# Editing a minibinder against flavodoxin

The target was flavodoxin from a Paceibacterota bacterium.

Target sequence: MKNLLIYGTLTGNTENVAQQIKTLVEESAKELEIKNINQTSIADISAVENLLIVASSTWDDGLPCSDMADFLEESAQDLPDLAGKKLAFFGCGDSNYVQFCKAVDILEETFTKKGGEKICNSLKIDGYVEDEGNQEKIKNFAKEITQSL

Starting binder sequence: GRSRKQEELLRSLSDEDADEALRIVRAAQARIRAVEDAGGEDADEQVDAIEAEALDEVRVVLADVDLTDGELTAFFNFLMRSDF

Predicted structure:
């Protein structure tokens, strides 16, 4: 069954987390394709059969990164009906910032409005991805994902 | 709307310059948060001082990049309102 992770990244943190999740999911003999949002089409999303993961860091006073924001502005009206599909979300940030991981909230709202069901708590990375606490959060998120596949 | 010029500037920086600029901004945001949480009457003045120091530090990091003062300030403000 086709599972897809789409992400927007500017400094590479979100891509780093995406790669770690893919590795962990594949270690459990499950499949997860990851794509940068700037290489993702509506057809790619329409082809998802089971799970769609959507991720972005937060920029510009609470918005997703530019590539993700462009996709949402230009293509959100063309998003397929996601009824019956599973959703999960993540982003990177720093809790000292007033709008900590606000992009994740925007992604949740946008995609769940199309009928998908969020299968776990969204992953909000606080600070450096490589910090032990964040590494544990990534592992737990991937475990919840794998149990739903 | 979005800060495309500032995003392109960030992508164009060496890894070292980008990492150092982001580190400066993260440190400034942490200091600002502590000042605001403490809630003193001079909080606004302390925040202004922290921002001015951080801007000057970023200016040093980007000294060899061809930027006007306005472009530097816009870039700094872009980073300060972001959550990378």

All structures and binding effects here are model predictions, and experiments might show something different.

## The N-terminal loop and helix 2

The first step scored R2N with R33G against the target and predicted a loss in affinity relative to the starting design, our baseline. The binder's R2 had formed a salt bridge with the target's E73, while R33, on helix 2, had hydrogen-bonded to the target's S95 backbone. Asparagine has no charge and glycine no side chain, so either edit could have hurt. The variant had no reliable pose from which to read new contacts.

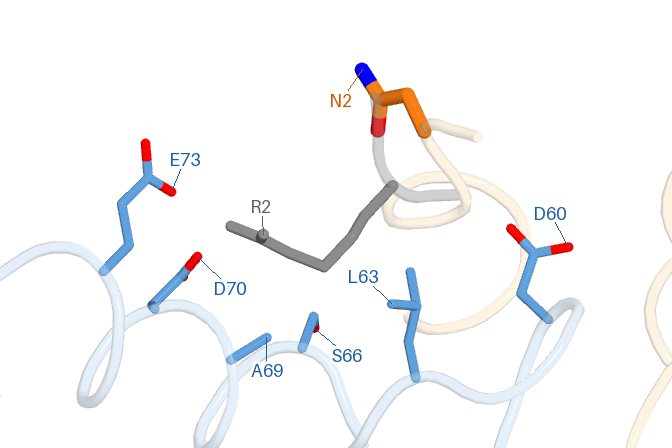
R2N near the target's D70 and E73, with the old side chain in gray, the new one in orange and target residues in blue. Only one of the repeated predictions is pictured each time, with dashes for its possible hydrogen bonds; a bond that most other predictions lack is treated as absent in the text.

The computed consequence of R2Y with R4M was weakened binding. Both loop arginines had paired with acids on the target, R2 with E73 and R4 with D70. Neither tyrosine nor methionine can form a salt bridge, a plausible reason why the model could not settle on a complex.

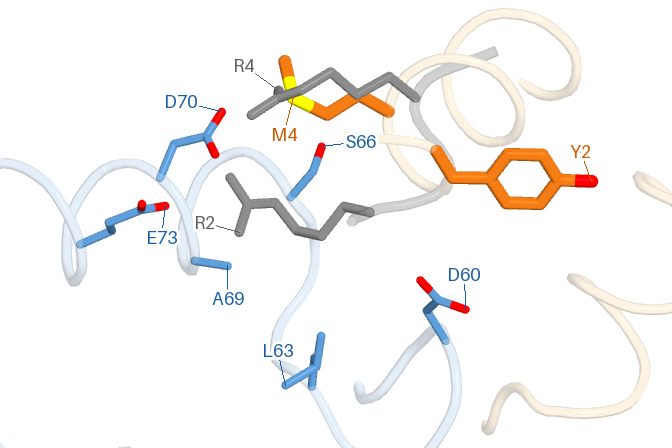
R2Y and R4M beside the target's S66, D70 and E73.

The R26N variant was predicted to bind about as strongly as the baseline. On helix 2, R26 had rested against the target's Y128, whereas the shorter asparagine hydrogen-bonded to the target's D94 and N96. The binder's Q29 also picked up the target's Y97, while its L22 lost the target's T11. The gains and losses seemed to balance, and the edit was not kept.

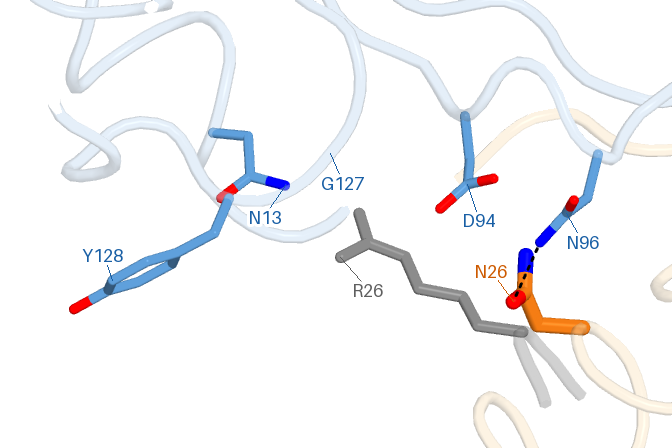
R26N among the target's D94, N96 and Y128.

## Helix 4 and the C-terminal tail

Once R23V and R81I were made, the binder was expected to grip more loosely than the baseline. R23, on helix 2, had only grazed the target's Y128. R81, on helix 4, had lain against the target's D60 and D61 and formed a salt bridge with D60. Placing hydrophobic isoleucine beside those acids looked like the costlier edit, but neither was tested alone and no dependable pose emerged.

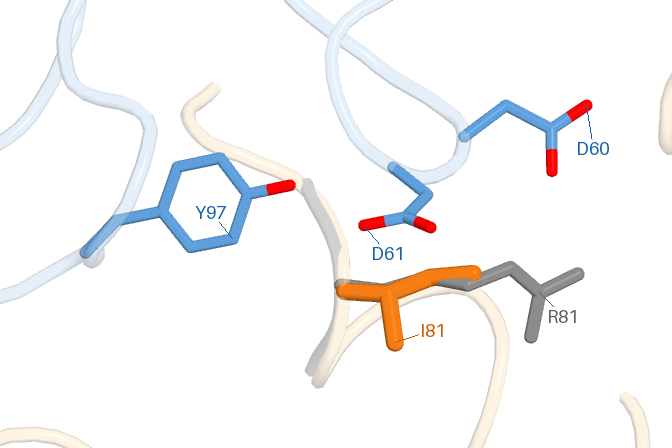
R81I next to the target's D60, D61 and Y97.

Scoring A21L with F84Q gave a predicted loss in affinity. The binder's A21, on helix 2, had no consistent contact with the target, but its terminal F84 had packed against the target's W59. Glutamine is a poor substitute for an aromatic ring beside tryptophan, though a bulkier residue at 21 might also have disturbed the binder. The variant's placement was too uncertain to tell.

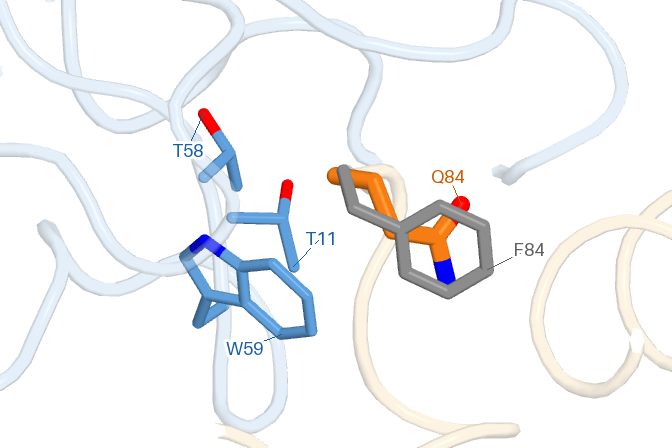
F84Q with the target's T11, T58 and W59.

For D83S alone, the modelled consequence was weakened binding, with no trustworthy pose. The tail residue D83 had nestled among the target's T58, G93, Y97 and F100, hydrogen-bonding to the backbone of D94 and C101. Backbone NH groups are good partners for a carboxylate, and serine probably lacked the reach and charge to replace it.

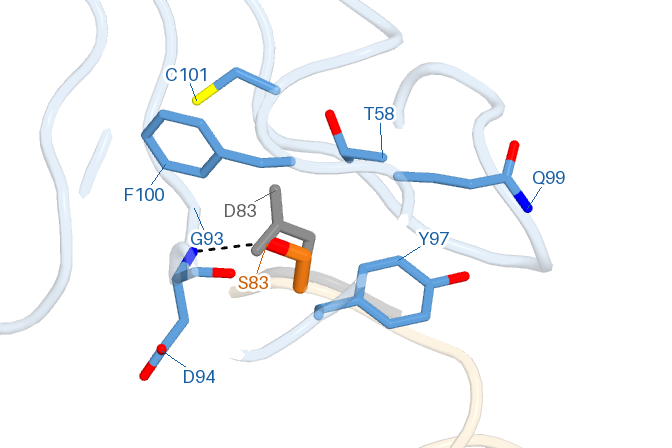
D83S amid the target's T58, G93, D94, Y97, F100 and C101.

The variant with R11L and D83E probably bound far more strongly, according to the prediction. On helix 1, L11 gave up the arginine's salt bridge with the target's D67 but still packed against the target's L10, a natural partner for leucine. E83 kept the aspartate's hydrogen bonds and, being a carbon longer, also packed against the target's D94. Better hydrophobic matching and a snugger tail may both have contributed. The pair was carried forward as the new baseline.

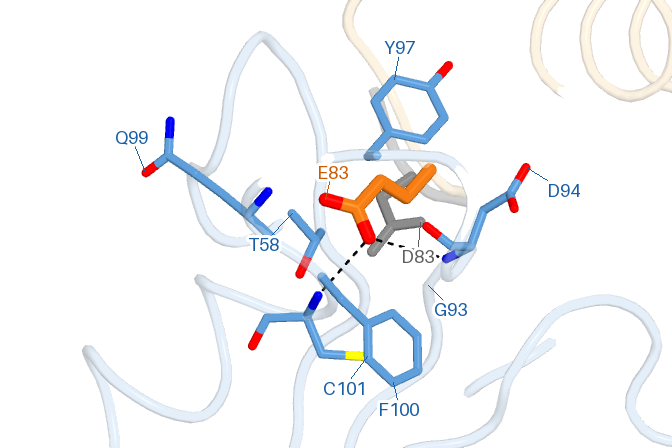
D83E with the target's T58, G93, D94, Y97, F100 and C101.

## Around the target's S66 and its acidic neighbors

With R4K and R23L in place, the predicted grip was looser than the baseline's. The binder's R4 had been lying against the target's S66 and forming salt bridges with both D67 and D70. Lysine retained only the bridge to D70, perhaps because its compact amine cannot span neighboring acids as arginine's broad tip can. L23, like the arginine before it, hardly reached the target's Y128.

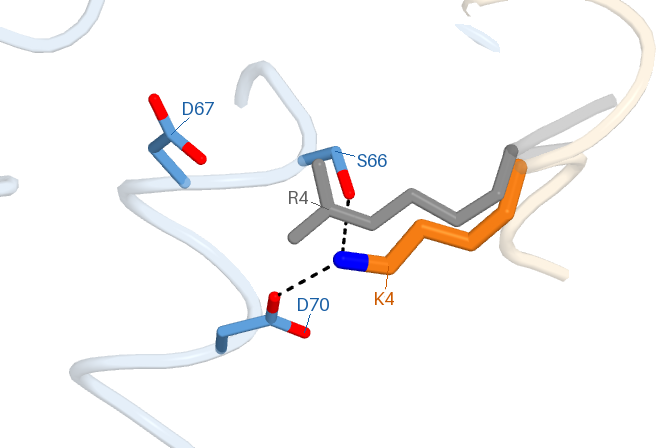
R4K facing the target's S66, D67 and D70.

E7D, scored against the target, showed a computed loss in affinity. Like the glutamate, this helix 1 aspartate touched the target's L10 and hydrogen-bonded to its S66, so the local contacts did not explain the result. Farther away, the binder's R26 left the target's G127 and Y128 for a salt bridge with D94, and its Q29 lost the target's Y97. The shorter side chain may have shifted how the binder sat.

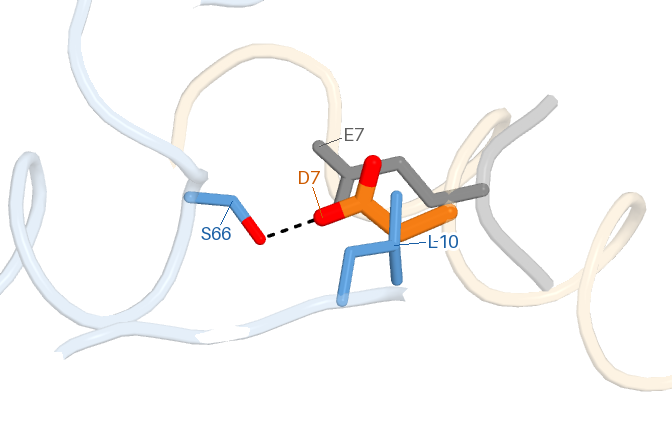
E7D beside the target's L10 and S66.

The predicted consequence of S3A was roughly preserved binding. Removing the hydroxyl cost this loop residue its hydrogen bond to the target's D60, while the binder's E7 drew closer to the target's S66. The serine's bond was apparently dispensable or compensated for, and the baseline stayed as it was.

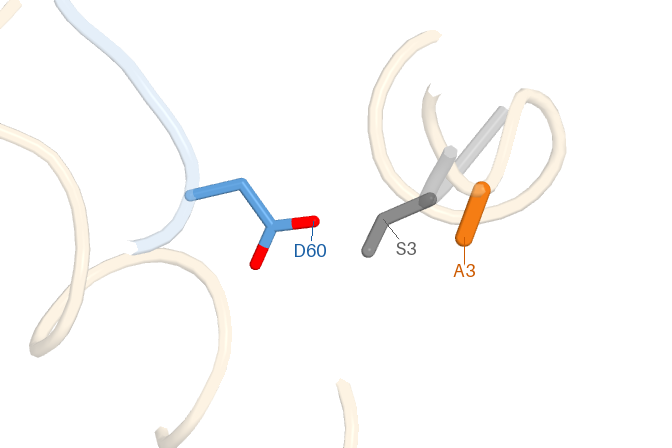
S3A next to the target's D60.

The variant carrying R4E and L79A was expected to bind much less strongly, and it could not be placed with confidence. R4E put a negative charge where arginine had paired with the target's D67 and D70, presumably turning attraction into repulsion. L79, on helix 4, had only brushed the target's Y97, although trimming it could have affected the binder's own packing.

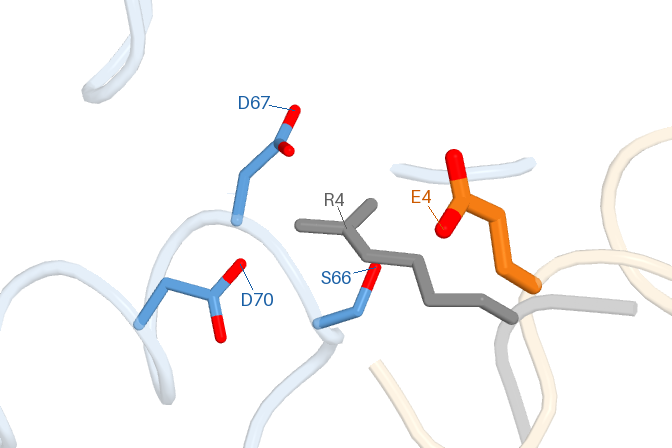
R4E opposite the target's S66, D67 and D70.

## Helix 1, helix 2 and the tail

Once L10F and E83D were made, the modelled grip was far looser than the baseline's, and the pose was unresolved. The binder's L10, on helix 1, had fitted against the target's T11 and W59, where a rigid phenyl ring may have been too bulky. E83D, meanwhile, undid the earlier lengthening of the tail's acid.

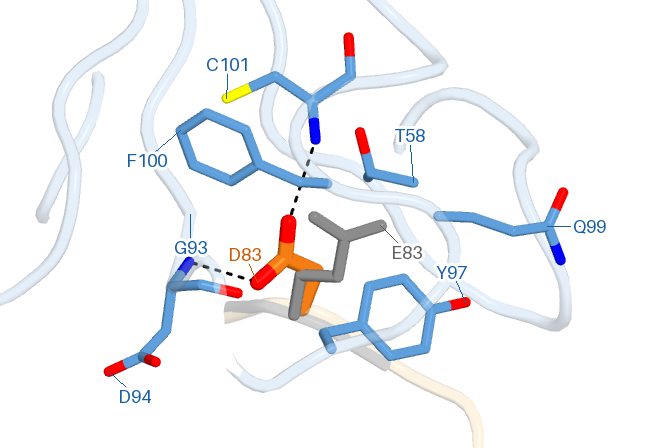
E83D among the target's T58, G93, D94, Y97, F100 and C101.

Scored together, R33K and E83D gave a predicted loss in affinity. The binder's K33 still touched the target's N96 but lacked arginine's hydrogen bond to the S95 backbone. Its D83 kept the glutamate's hydrogen bonds but no longer packed against the target's D94. Either loss could have mattered. Since E83D was compatible with a defined pose here, L10F probably contributed to the larger drop in the previous step.

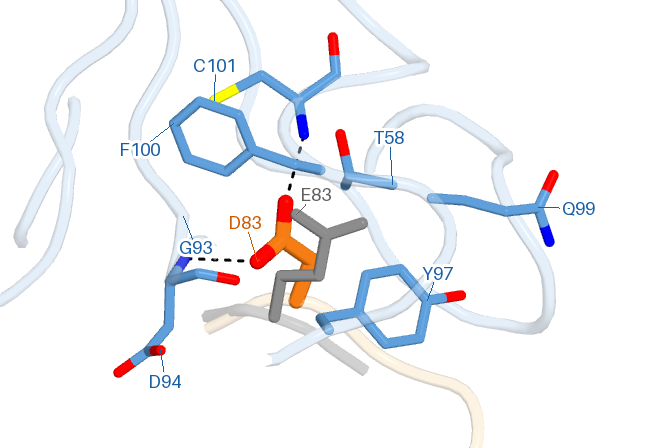
E83D with the target's G93, D94, Y97 and C101.

The computed consequence of E7Q with F84H was greatly weakened binding. The binder's E7 had hydrogen-bonded to the target's S66, and neutral glutamine would likely accept that bond less well. At the tail, histidine offered the target's W59 a smaller, more polar ring than phenylalanine had. Without a credible pose, neither explanation could be checked.

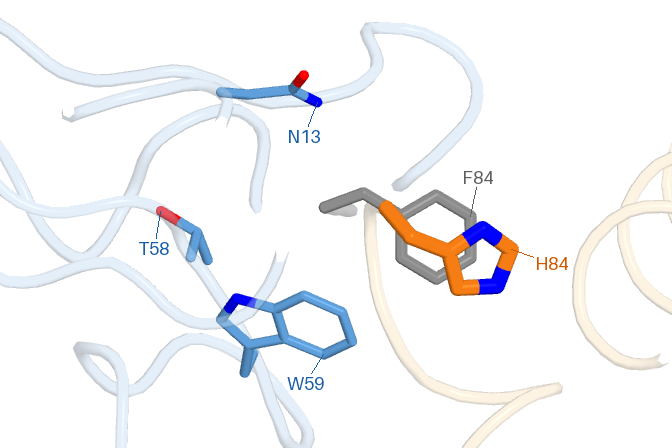
F84H near the target's N13, T58 and W59.

The E7H variant probably bound much less strongly, the model indicated, and again its position on the target was unclear. This time the edit stood alone, so the drop belonged to position 7. An imidazole ring may have fitted poorly where the carboxylate had sat between the target's L10 and S66.

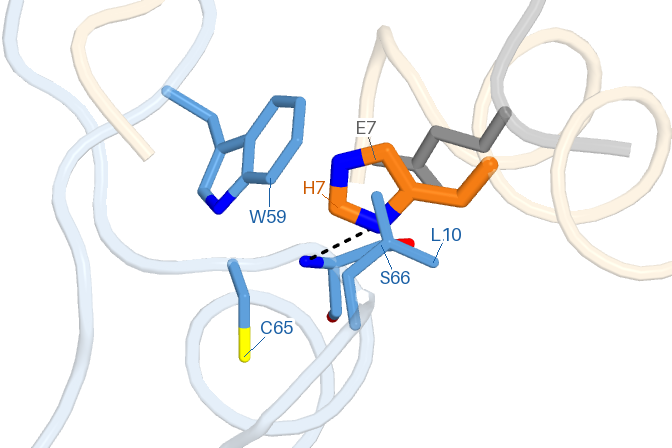
E7H amid the target's L10, W59, C65 and S66.

After E7Q and E83S, the binder was predicted to hold the target far more loosely than the baseline did, with no convincing complex. Both edits removed a carboxylate, one facing the target's S66 and the other its D94 and C101 backbone. Serine at 83 had already fared poorly alone, but the share due to E7Q remained unknown.

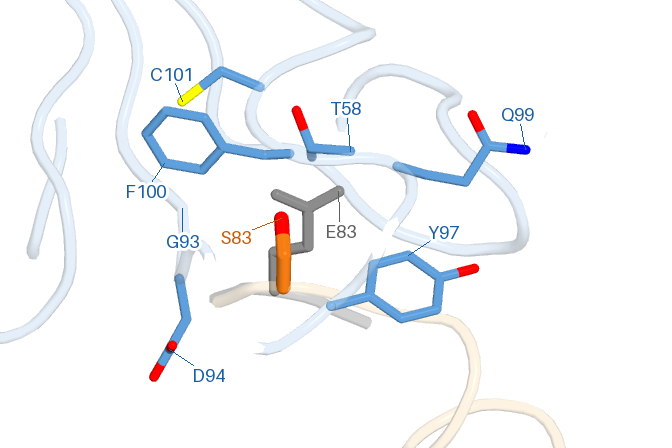
E83S with the target's T58, D94, F100 and C101.

## The N-terminus and the edge near the target's D94

G1S, scored against the target, brought a predicted gain in affinity. The binder's G1 had made no lasting contact. Serine packed against the target's S66 and hydrogen-bonded to it, while its backbone bonded to the target's D70. The binder's E7 also gained packing and a hydrogen bond to the S66 backbone. A small polar side chain seemed to help seat this end of the chain, and the edit joined the baseline.

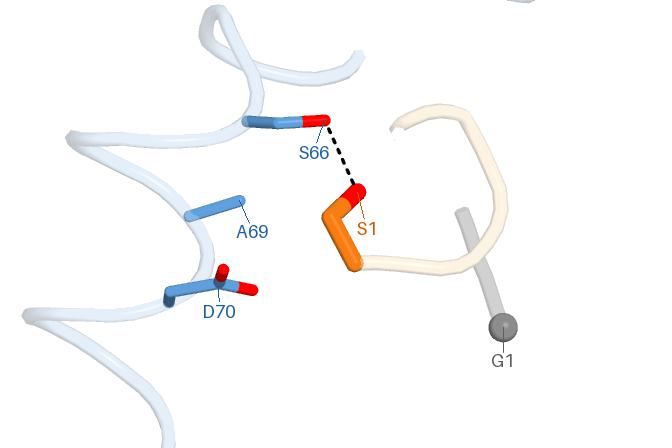
G1S near the target's S66, A69 and D70, with the old binder laid onto the new pose.

The modelled consequence of E7D with Q29R was strengthened binding. D7 kept its contact with the target's L10 and its hydrogen bond to S66, but lost the packing and backbone bond there. On helix 2, R29 preserved glutamine's contact with the target's Y97 and added a salt bridge to D94. Because E7D alone had been unfavorable, the new charge pair was the likelier source of the gain, though the baseline had changed since then and Q29R was never isolated. Both edits were carried forward.

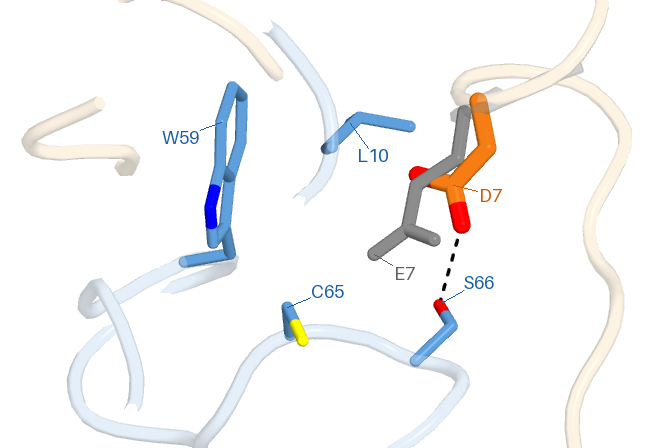
E7D with the target's L10, W59, C65 and S66.

The variant with D7L and R33K was predicted to bind far less strongly, and it yielded no reliable pose. Leucine's side chain could not replace the binder's D7 in hydrogen-bonding to the target's S66. Lysine shortened the binder's R33, which had been leaning on the target's N96. R33K had appeared earlier in a milder loss, which hinted that D7L mattered without establishing it.

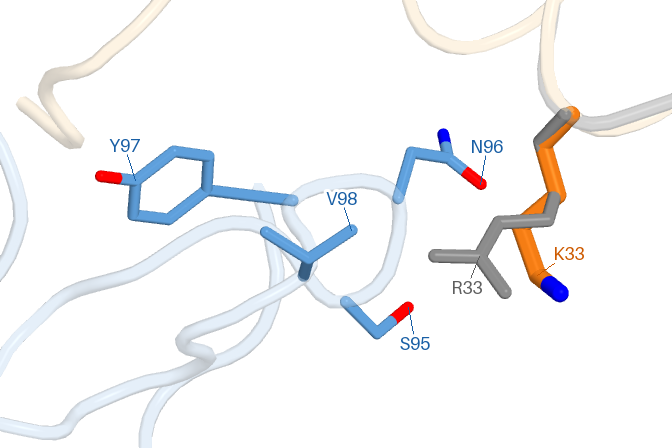
R33K beside the target's S95, N96, Y97 and V98.

## What this target wants

The best design combined G1S, E7D, R11L, Q29R and D83E. It had a confidently modelled interface and was predicted to bind far better than the starting design.

Final binder sequence: SRSRKQDELLLSLSDEDADEALRIVRAARARIRAVEDAGGEDADEQVDAIEAEALDEVRVVLADVDLTDGELTAFFNFLMRSEF

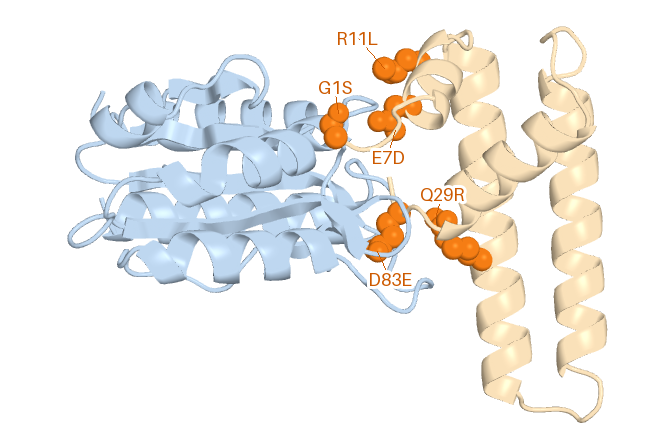
The final complex, with the target in pale blue, the binder in pale orange and side chains that differ from the start as orange spheres.

The predictions favored an acid at binder position 83, preferably glutamate, reaching the target's D94 and C101 backbone. They also favored one at position 7, facing the target's S66, where the choice between aspartate and glutamate depended on context. Serine did better than glycine at position 1, although its own contacts did not persist in the final model.

The favored designs met the target's acids with arginines: binder R2 and R81 at D60, R4 at D67 and D70, and R29 at D94. They also kept R33 against the target's N96. Their hydrophobic contacts came from the binder's L10, F78 and F84 around the target's W59, and from L11 against the target's L10. Binder positions 3 and 26 tolerated the substitutions tried.

The clearest things to avoid, in these predictions, were serine at 83 and histidine at 7. Paired edits also argued, less directly, against neutralizing the arginines at 2, 4, 33 and 81, reversing the charge at 4, using lysine at 4 or 33, enlarging L10 or making F84 more polar.